Minibinder variants against an Actinopolymorpha cephalotaxi 2'-5' RNA ligase superfamily protein

The target was a 2'-5' RNA ligase superfamily protein from Actinopolymorpha cephalotaxi, possibly a single domain of it. Its site was a broad surface of exposed strands, helices and loops. Every structure and binding outcome described here was computed, and none was measured.

Target sequence: MSALTAAIEGALSGVTVLAAPAEGEELFGPHKDIPVSVLAPTPGLLALHSRLLGVLTEAGACFEKAEYVGSGYRPHVTITPQRRLQRGEVVVVGSVSLVDLEPGEDTHQRGVLATIPLDRA

Starting 72-residue binder: MEEEYFVFVFDEDGKLKVELVPEKELEEALELYPDTIFFETSKNGAGNGFFFTLKTEDGKERRFLLPILFEN

Structure prediction before any mutation:
């Protein structure tokens, strides 16, 4: 785990906080029933995605839904009663977290192994 | 098959916690955690992060999530 965390930290070294505007709303999911705010696929977001994809691939990761990584990546924020972006509203990406989904067999809370902040500009 | 969702929750100290809930429990979970960032599982479509497995040194396959977090 520490080697993976260090690799992720290395890939994020020098990456500053990213911003992306909301471009509109769409329904996602296999039943087209999950409302999302679609974000502009800015060069910064796409580069961050590609850097992380490369690190995870080199570490030997097997992705559960490979069609949604790389060229299939569509940045978005799920709409909830508490969070609905207006078109043109800018959101800020400030960190990346590594979560172990199986830290203990009987817990509903998962283990956050690391949260890595992006550099402030 | 019942869909699973990753529910991102900030606790009383402002620290991130992630819960994995079945679809049938999603509304109840969102009512308990009003500051929840809803995040679709990879089984339902694309997320802003990665859902993956790795084989650890002890030979077990473990599931991980690497979310990209929005501050606003």
């Amino acid at each position: 785990m520490s080697a993976l965390t260090a690799a992720i930290e290395g890939a994020l070294s020098g990456v500053t906080v990213l911003a992306a505007p909301a471009e509109g709303e769409e329904l996602f999911g296999p039943h087209k029933d999950i409302p999302v705010s679609v974000l502009a696929p800015t060069p910064g977001l796409l580069a961050l995605h590609s850097r992380l994809l490369g690190v995870l691939t080199e570490a030997g990761a097997c992705f559960e839904k490979a069609e949604y990584v790389g060229s299939g990546y569509r940045p978005h924020v799920t709409i909830t009663p508490q969070r609905r972006l207006q078109r043109g509203e800018v959101v800020v990406v400030g960190s990346v977290s590594l979560v172990d989904l199986e830290p203990g067999e009987d817990t509903h809370q998962r283990g956050v192994l690391a949260t890595i902040p992006l550099d402030r500009a | 098959m019942e869909e699973e969702y990753f529910v991102f929750v900030f606790d009383e100290d402002g620290k991130l916690k992630v819960e994995l809930v079945p679809e049938k429990e999603l509304e109840e979970a969102l009512e308990l955690y009003p500051d929840t960032i809803f995040f679709e599982t990879s089984k339902n479509g694309a997320g802003n992060g990665f859902f993956f497995t790795l084989k650890t040194e002890d030979g077990k396959e473990r599931r991980f999530l690497l979310p990209i977090l929005f501050e606003n």

In the starting model, the binder's strands paired with the target's backbone around Cys62 and Glu64 and from Val92 to Leu101, while its Phe50, Phe52 and Leu66 met the target helix carrying Leu56. Each variant was made from the parent, the best design up to that point, and compared with it. Substitutions always refer to the binder.

It seemed that Pro34Gly and Phe70Ile, when placed in the parent, were inconsequential for predicted binding. Gly34, in a loop, gained a backbone hydrogen bond to the target's Thr80. In the last strand, the smaller Ile70 still reached target Val77 and Val91 but lost the ring's contacts with Leu39 and Val93. The gain may have offset the loss, and the starting design remained the parent.

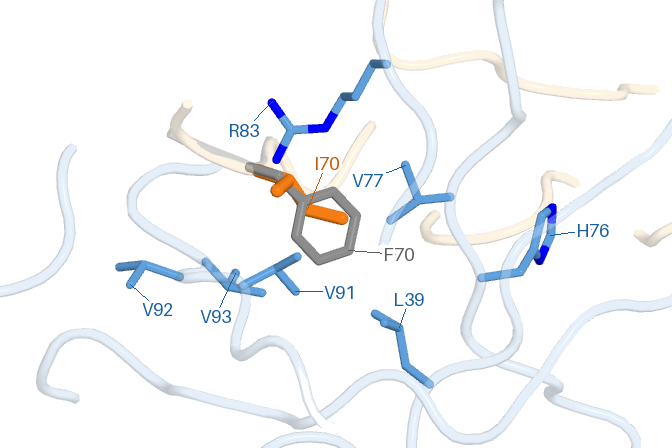
Phe70Ile near target Leu39, Val77, Val91 and Val93, with the old side chain gray, the new one orange and the target's residues blue. Dashes in these pictures mark polar contacts in a single prediction; the description keeps to bonds found in a majority of the models.

Introducing Phe64Gln and Leu65Ile into the binder's fifth strand left its predicted affinity about unchanged. Phe64 had touched the target's Met1, Leu98 and Asp100, whereas Gln64 retained only Leu98. Ile65 preserved the backbone pairing with target Val99 and added side-chain contact there. The aromatic ring appeared dispensable in this combination.

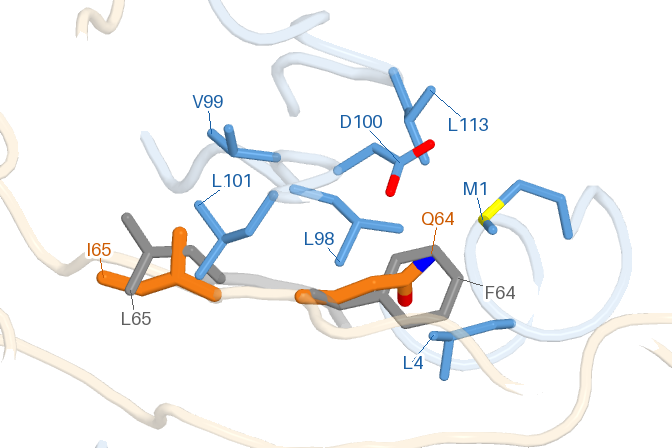
Phe64Gln and Leu65Ile with target Met1, Leu98, Val99, Asp100 and Leu101.

With Phe38Val and Asn48Pro in place, the target was predicted to be engaged about as well as by the parent. Val38, in the third strand, reproduced the contacts with target Thr78 and Thr80. In the following loop, proline could not donate the hydrogen bond that Asn48 had made to the backbone of target His76, although binder Asn72 gained one to target Val92.

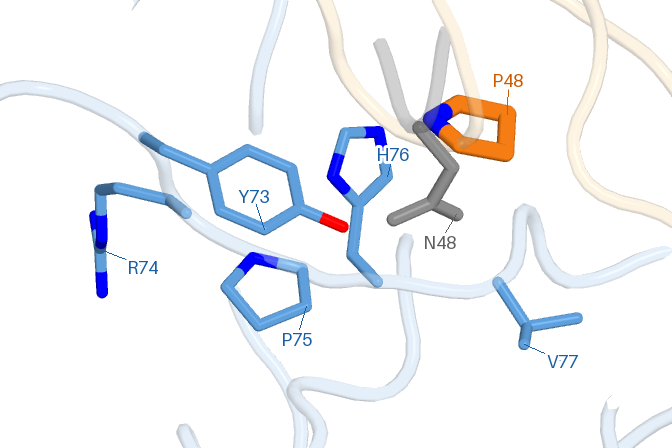
Asn48Pro beside target Tyr73, Pro75 and His76.

Asn44His together with Phe51Asn was neutral for predicted binding. The loop residue His44 lay against the target's Pro30, as asparagine had. Asn51, in the fourth strand, lost the backbone pairing with target Glu64, and binder Phe6 parted from target Leu101. The contacts did not explain why these losses cost so little.

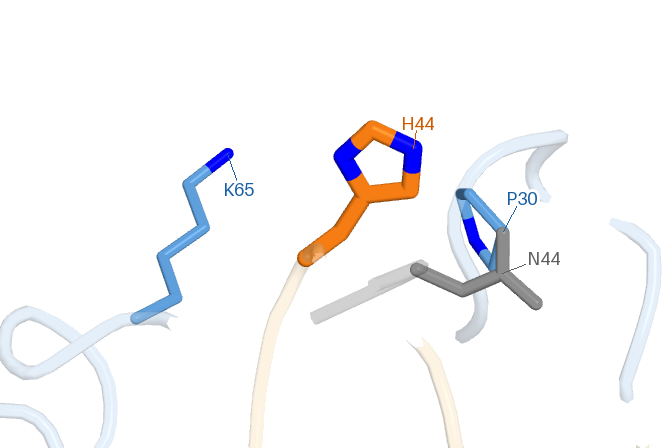
Asn44His with target Pro30 and Lys65, the old binder overlaid on the new pose.

Lys17Arg and Phe70Leu, when placed in the parent, seemed to make little difference to predicted binding. Arg17, in the second strand, came into fuller contact with target Gln109. Leu70 held on to target Val77, Val91 and Val93, giving up only Leu39. As with isoleucine, an aliphatic side chain appeared adequate for this valine-rich patch.

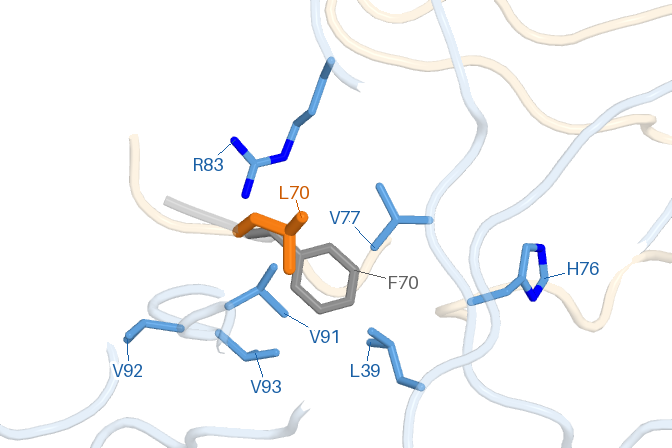
Phe70Leu among target Leu39, Val77, Val91 and Val93.

Introducing Tyr5Leu and Leu65Met left the computed affinity much as it was. Shortening Tyr5, in the first strand, removed its contact with target Ile34, which binder Asn44 picked up. Met65 maintained the backbone pairing and lay across target Val99 and Leu101, suggesting that this position accepted hydrophobic side chains of several shapes.

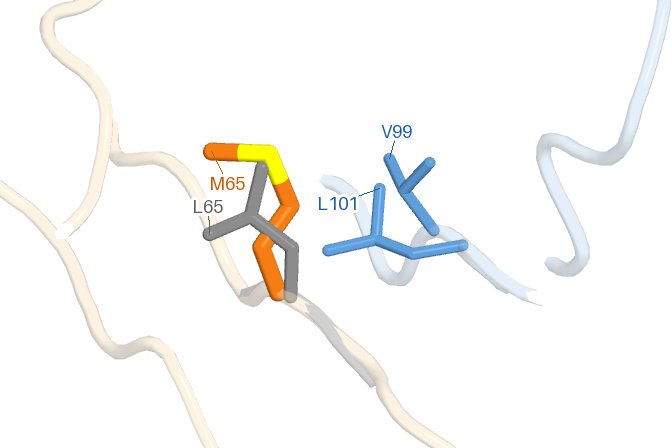
Leu65Met against target Val99 and Leu101.

With Thr36Ile and Asn72Ile in place, the modelled binding matched the parent's. Ile36, in a loop, rested against target Thr80, which threonine had only grazed. At the binder's C-terminus, a backbone hydrogen bond to target Arg83 gave way to packing against that residue. Extra hydrophobic surface at these positions brought no evident benefit.

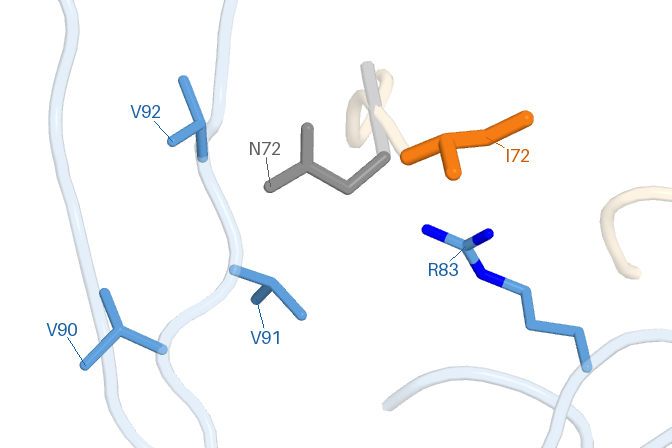
Asn72Ile near target Arg83, Val90, Val91 and Val92.

Ile37Lys with Leu65Ile was predicted to be neutral for binding. Ile37, in the third strand, had only brushed target Arg83, and lysine found no lasting partner, so little was lost. Ile65 again paired with target Val99 and touched Leu101.

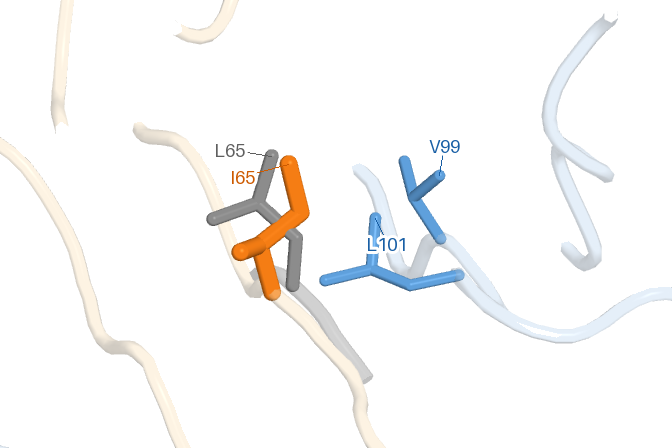
Leu65Ile against target Val99 and Leu101.

It seemed that Arg63Gln and Phe64Asn, when placed in the parent, were highly unfavorable to predicted binding. Arg63 had paired with the backbone of target Leu101 and formed a salt bridge with Glu102. The variant could not be placed reliably on the target, so its contacts were unknown. Since glutamine had been tolerated at position 64, losing the ring was probably not the whole cause. The missing charge may have mattered, as may asparagine's poor fit to strands.

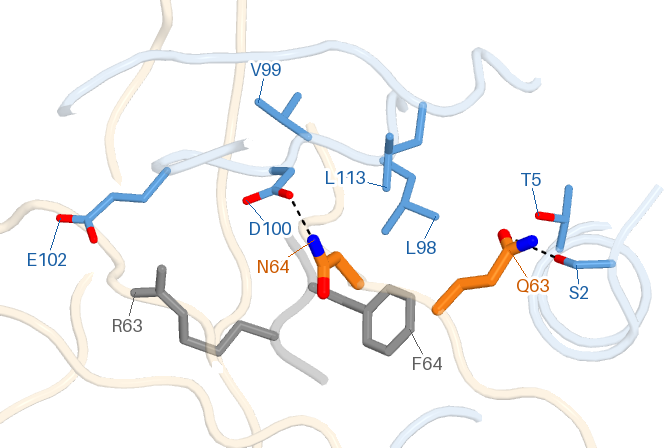
Arg63Gln and Phe64Asn with target Leu98, Val99, Asp100 and Glu102.

Introducing Phe51Leu and Leu69Ile increased the binder's predicted affinity. Both residues retained their backbone pairing and added side-chain contact, Leu51 with target Glu64 and Ile69 with target Ser95, Val96 and Ser97. Binder Glu71 also gained a backbone hydrogen bond to target Arg83. Branching at the beta carbon suits isoleucine to strands, but the two contributions could not be separated. This variant became the parent.

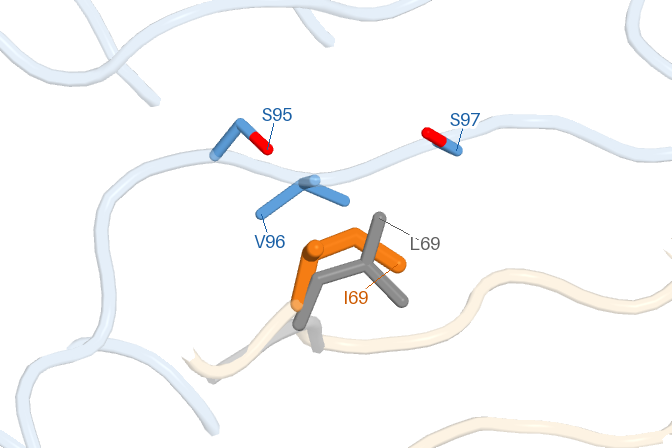
Leu69Ile alongside target Ser95, Val96 and Ser97.

With Ile37Leu and Leu66Tyr in place, the target was predicted to be engaged far worse than by the parent. Leu66, in the fifth strand, had nestled among target Ile8, Leu52, Leu56, Val96 and Leu98. Tyr66 lost Leu52 and reached Ser97, while binder Ile69 lost its pairing with target Gly94. Leu37 made no stable contact, like the lysine tolerated earlier, so the likelier cause was a bulky, polar-tipped ring disturbing the pocket and the nearby strand pairing.

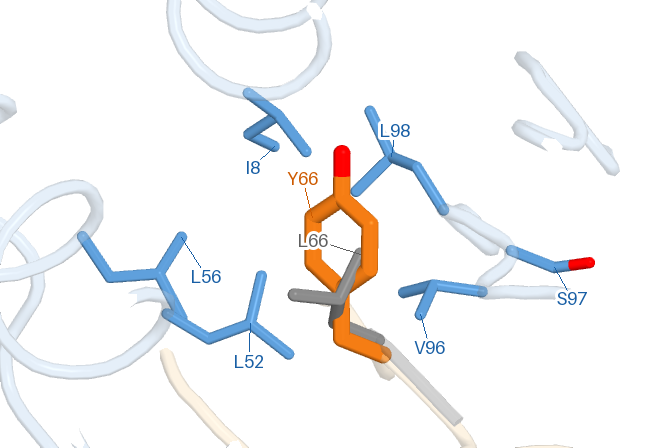
Leu66Tyr among target Ile8, Leu52, Leu56, Val96 and Leu98.

Phe50Tyr together with Thr53Ala was strongly unfavorable for predicted binding. Tyr50, in the fourth strand, kept the ring's contacts with target His49, Leu52, Leu53, Leu56, Phe63 and Val69, and even added hydrogen bonding to His49. Ala53 still paired with target Cys62. The contacts therefore did not explain the drop. Burying a hydroxyl may have cost more than its bonding repaid, or alanine may have weakened the strand.

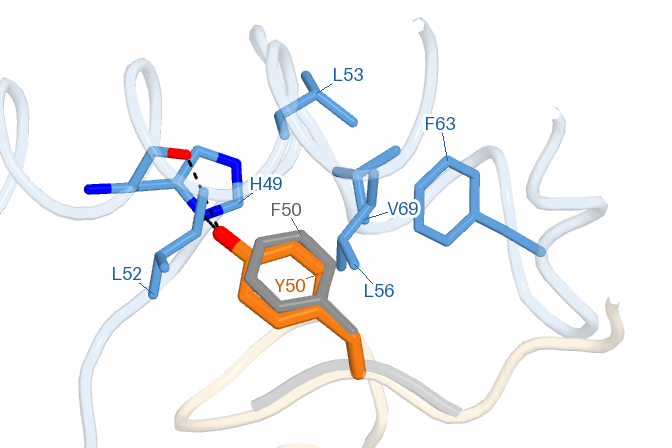
Phe50Tyr surrounded by target His49, Leu52, Leu53, Leu56, Phe63 and Val69.

Glu61Lys and Ile69Leu, when placed in the parent, seemed inconsequential for predicted binding. Position 61, in the fifth strand, scarcely reached target Glu102 with either charge. Leu69 kept its backbone pairing but lost the side-chain contacts with target Ser95 to Ser97, while binder Glu4 gained a salt bridge to target Lys65. This cautioned against crediting the earlier improvement to Ile69 alone. The parent kept its isoleucine.

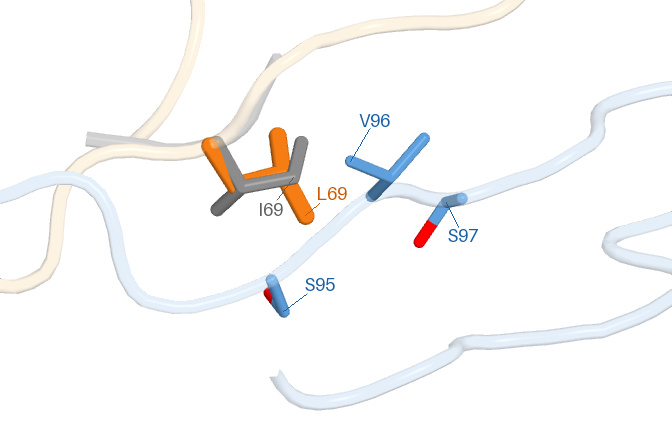
Ile69Leu alongside target Ser95, Val96 and Ser97.

Introducing Phe52Tyr and Ile68Leu decreased the predicted affinity. Tyr52, in the fourth strand, stayed against target Leu56, Ala61 and Phe63 but lost Leu4. Leu68, in the last strand, still touched target Leu48 but exchanged Val93 for Val96. A hydroxyl in nonpolar surroundings was a plausible cause, as was the altered branching at position 68.

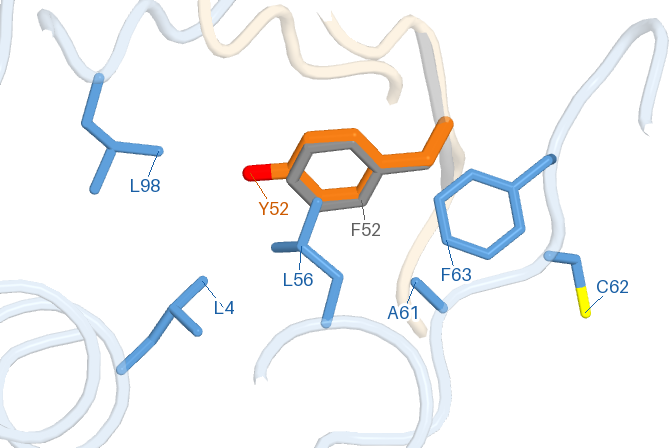
Phe52Tyr near target Leu4, Leu56, Ala61 and Phe63.

With Glu19Asp and Lys43Asp in place, the target was engaged about as well as before in the prediction. Asp19, in the second strand, made closer contact with target His108. In this parent, the loop residue Lys43 had formed a salt bridge with target Asp33 and touched Ile34. Aspartate lost both and only skimmed target Tyr68 and His76, which suggested that the salt bridge was not essential.

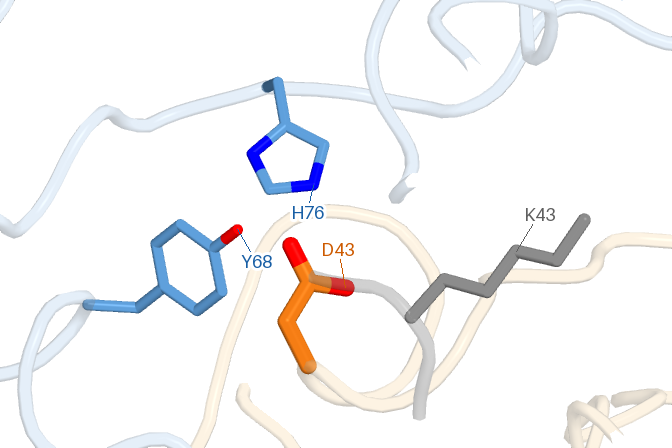
Lys43Asp near target Tyr68 and His76, the old binder overlaid on the new pose.

Phe6Leu with Phe64Trp was unfavorable for predicted binding. Leu6, in the first strand, no longer reached target Leu101. Trp64 kept target Leu98 and Asp100 and traded Met1 for Val99 and Leu113. The Phe6 contact had vanished in neutral variants too, so the contacts gave no clear explanation. The indole may have fitted poorly, or Phe6 may have supported the binder's own fold.

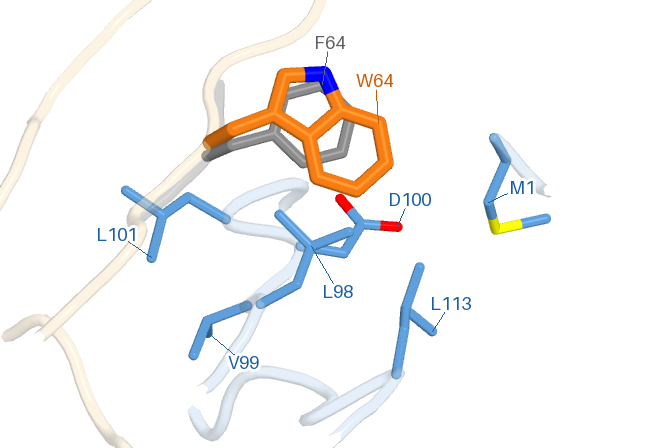
Phe64Trp with target Met1, Leu98, Val99, Asp100 and Leu113.

It seemed that Thr41Val and Ser42His, when placed in the parent, were unfavorable to predicted binding. At the end of the third strand, Val41 lost threonine's contact with target Ile34, and His42 lost serine's backbone hydrogen bond to target Lys65. Binder Phe39 also left target Thr78, and Ile69 lost its pairing with target Gly94. The small polar pair may have helped seat the binder as a whole.

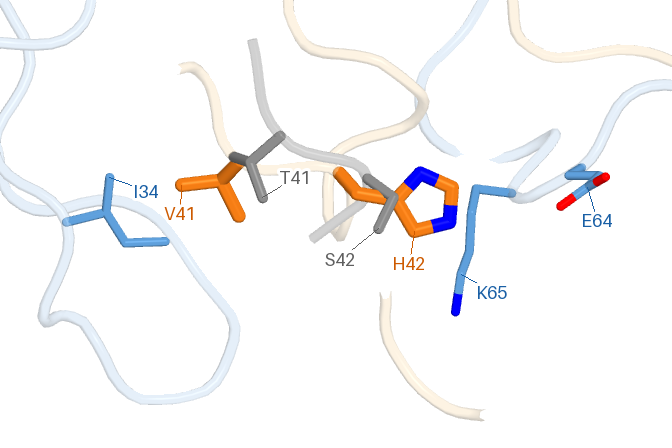
Thr41Val and Ser42His with target Ile34, Glu64 and Lys65.

Introducing Asp35Asn and Phe39Tyr greatly increased the predicted affinity. Tyr39, in the third strand, lay against target Thr78 and Thr80 as phenylalanine had, now with a backbone hydrogen bond to Thr78. The second strand also engaged further, with binder Leu16 touching target Val112, Val18 pairing with target Arg110, and Glu19 bonding to the backbone of target Gln109. The threonines plausibly suited a more polar ring. Loop position 35 made no stable target contact before or after, though removing its charge could have helped indirectly. This variant became the parent.

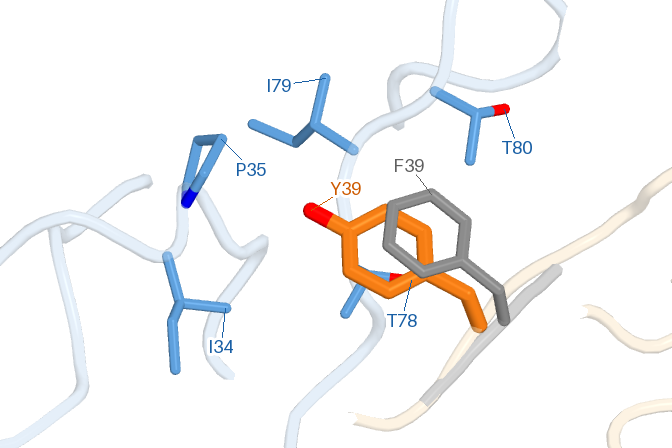
Phe39Tyr near target Ile34, Thr78, Ile79 and Thr80.

With Leu20Pro and Gly47Ile in place, the target was predicted to be engaged far worse than by the parent. Leu20, in the second strand, had paired with the backbone of target His108. Proline, which has no amide hydrogen, lost that pairing, and binder Val18 lost its own with target Arg110. Position 47 remained marginal to target Tyr73 and His76. Broken strand pairing was the likelier cause, although replacing a flexible loop glycine could also have introduced strain.

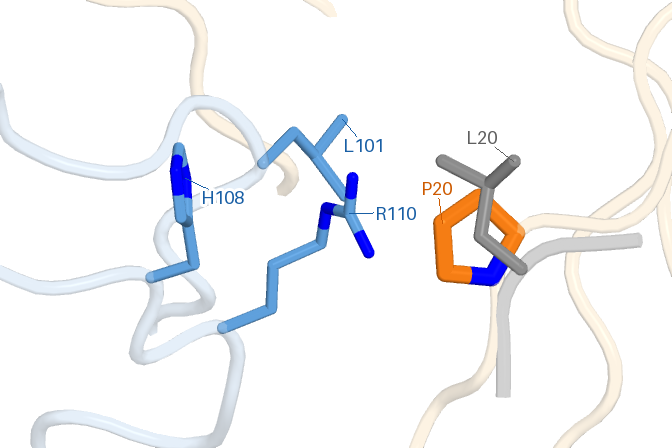
Leu20Pro with target Leu101, His108 and Arg110.

The best design overall carried Asp35Asn, Phe39Tyr, Phe51Leu and Leu69Ile. It was predicted to bind far better than the starting design, and its interface was modelled with confidence.

Final sequence: MEEEYFVFVFDEDGKLKVELVPEKELEEALELYPNTIFYETSKNGAGNGFLFTLKTEDGKERRFLLPIIFEN

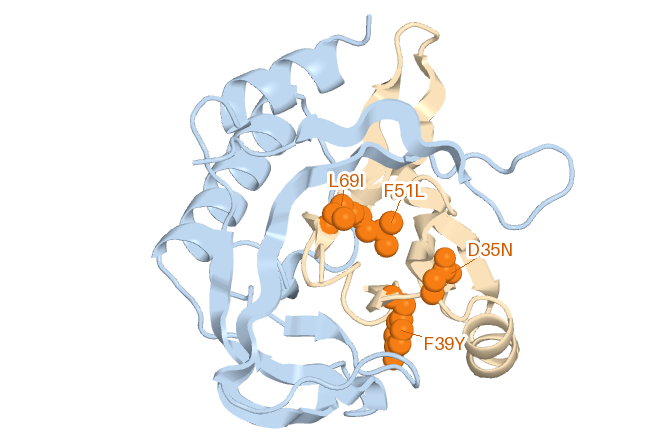
The final complex, with the target pale blue, the binder pale orange and the side chains that differ from the start as orange spheres.

For this target, the predictions favored extensive backbone pairing around a hydrophobic center. Binder positions 18 and 20 paired with target Arg110 and His108, positions 51 and 53 with target Glu64 and Cys62, and alternate positions from 63 to 71 with the target strand running from Leu101 back to Val92. The favored center had binder Phe50, Phe52 and Leu66 around target Leu56, with Ile68 nearby. Tyr39 against the target's threonines, alongside Asn35, and Leu51 with Ile69 were the combinations that improved predicted binding. The results also favored keeping Arg63, Phe64 and the small polar Thr41 and Ser42. Binder positions 65 and 70 accepted several hydrophobic side chains, and positions 43 and 61 tolerated charge reversal.

The predictions argued against tyrosine at binder positions 50, 52 and 66, proline at 20, tryptophan at 64, and the Gln63 and Asn64 pair. Each substitution was tried alongside another, so these individual assignments remained inferences.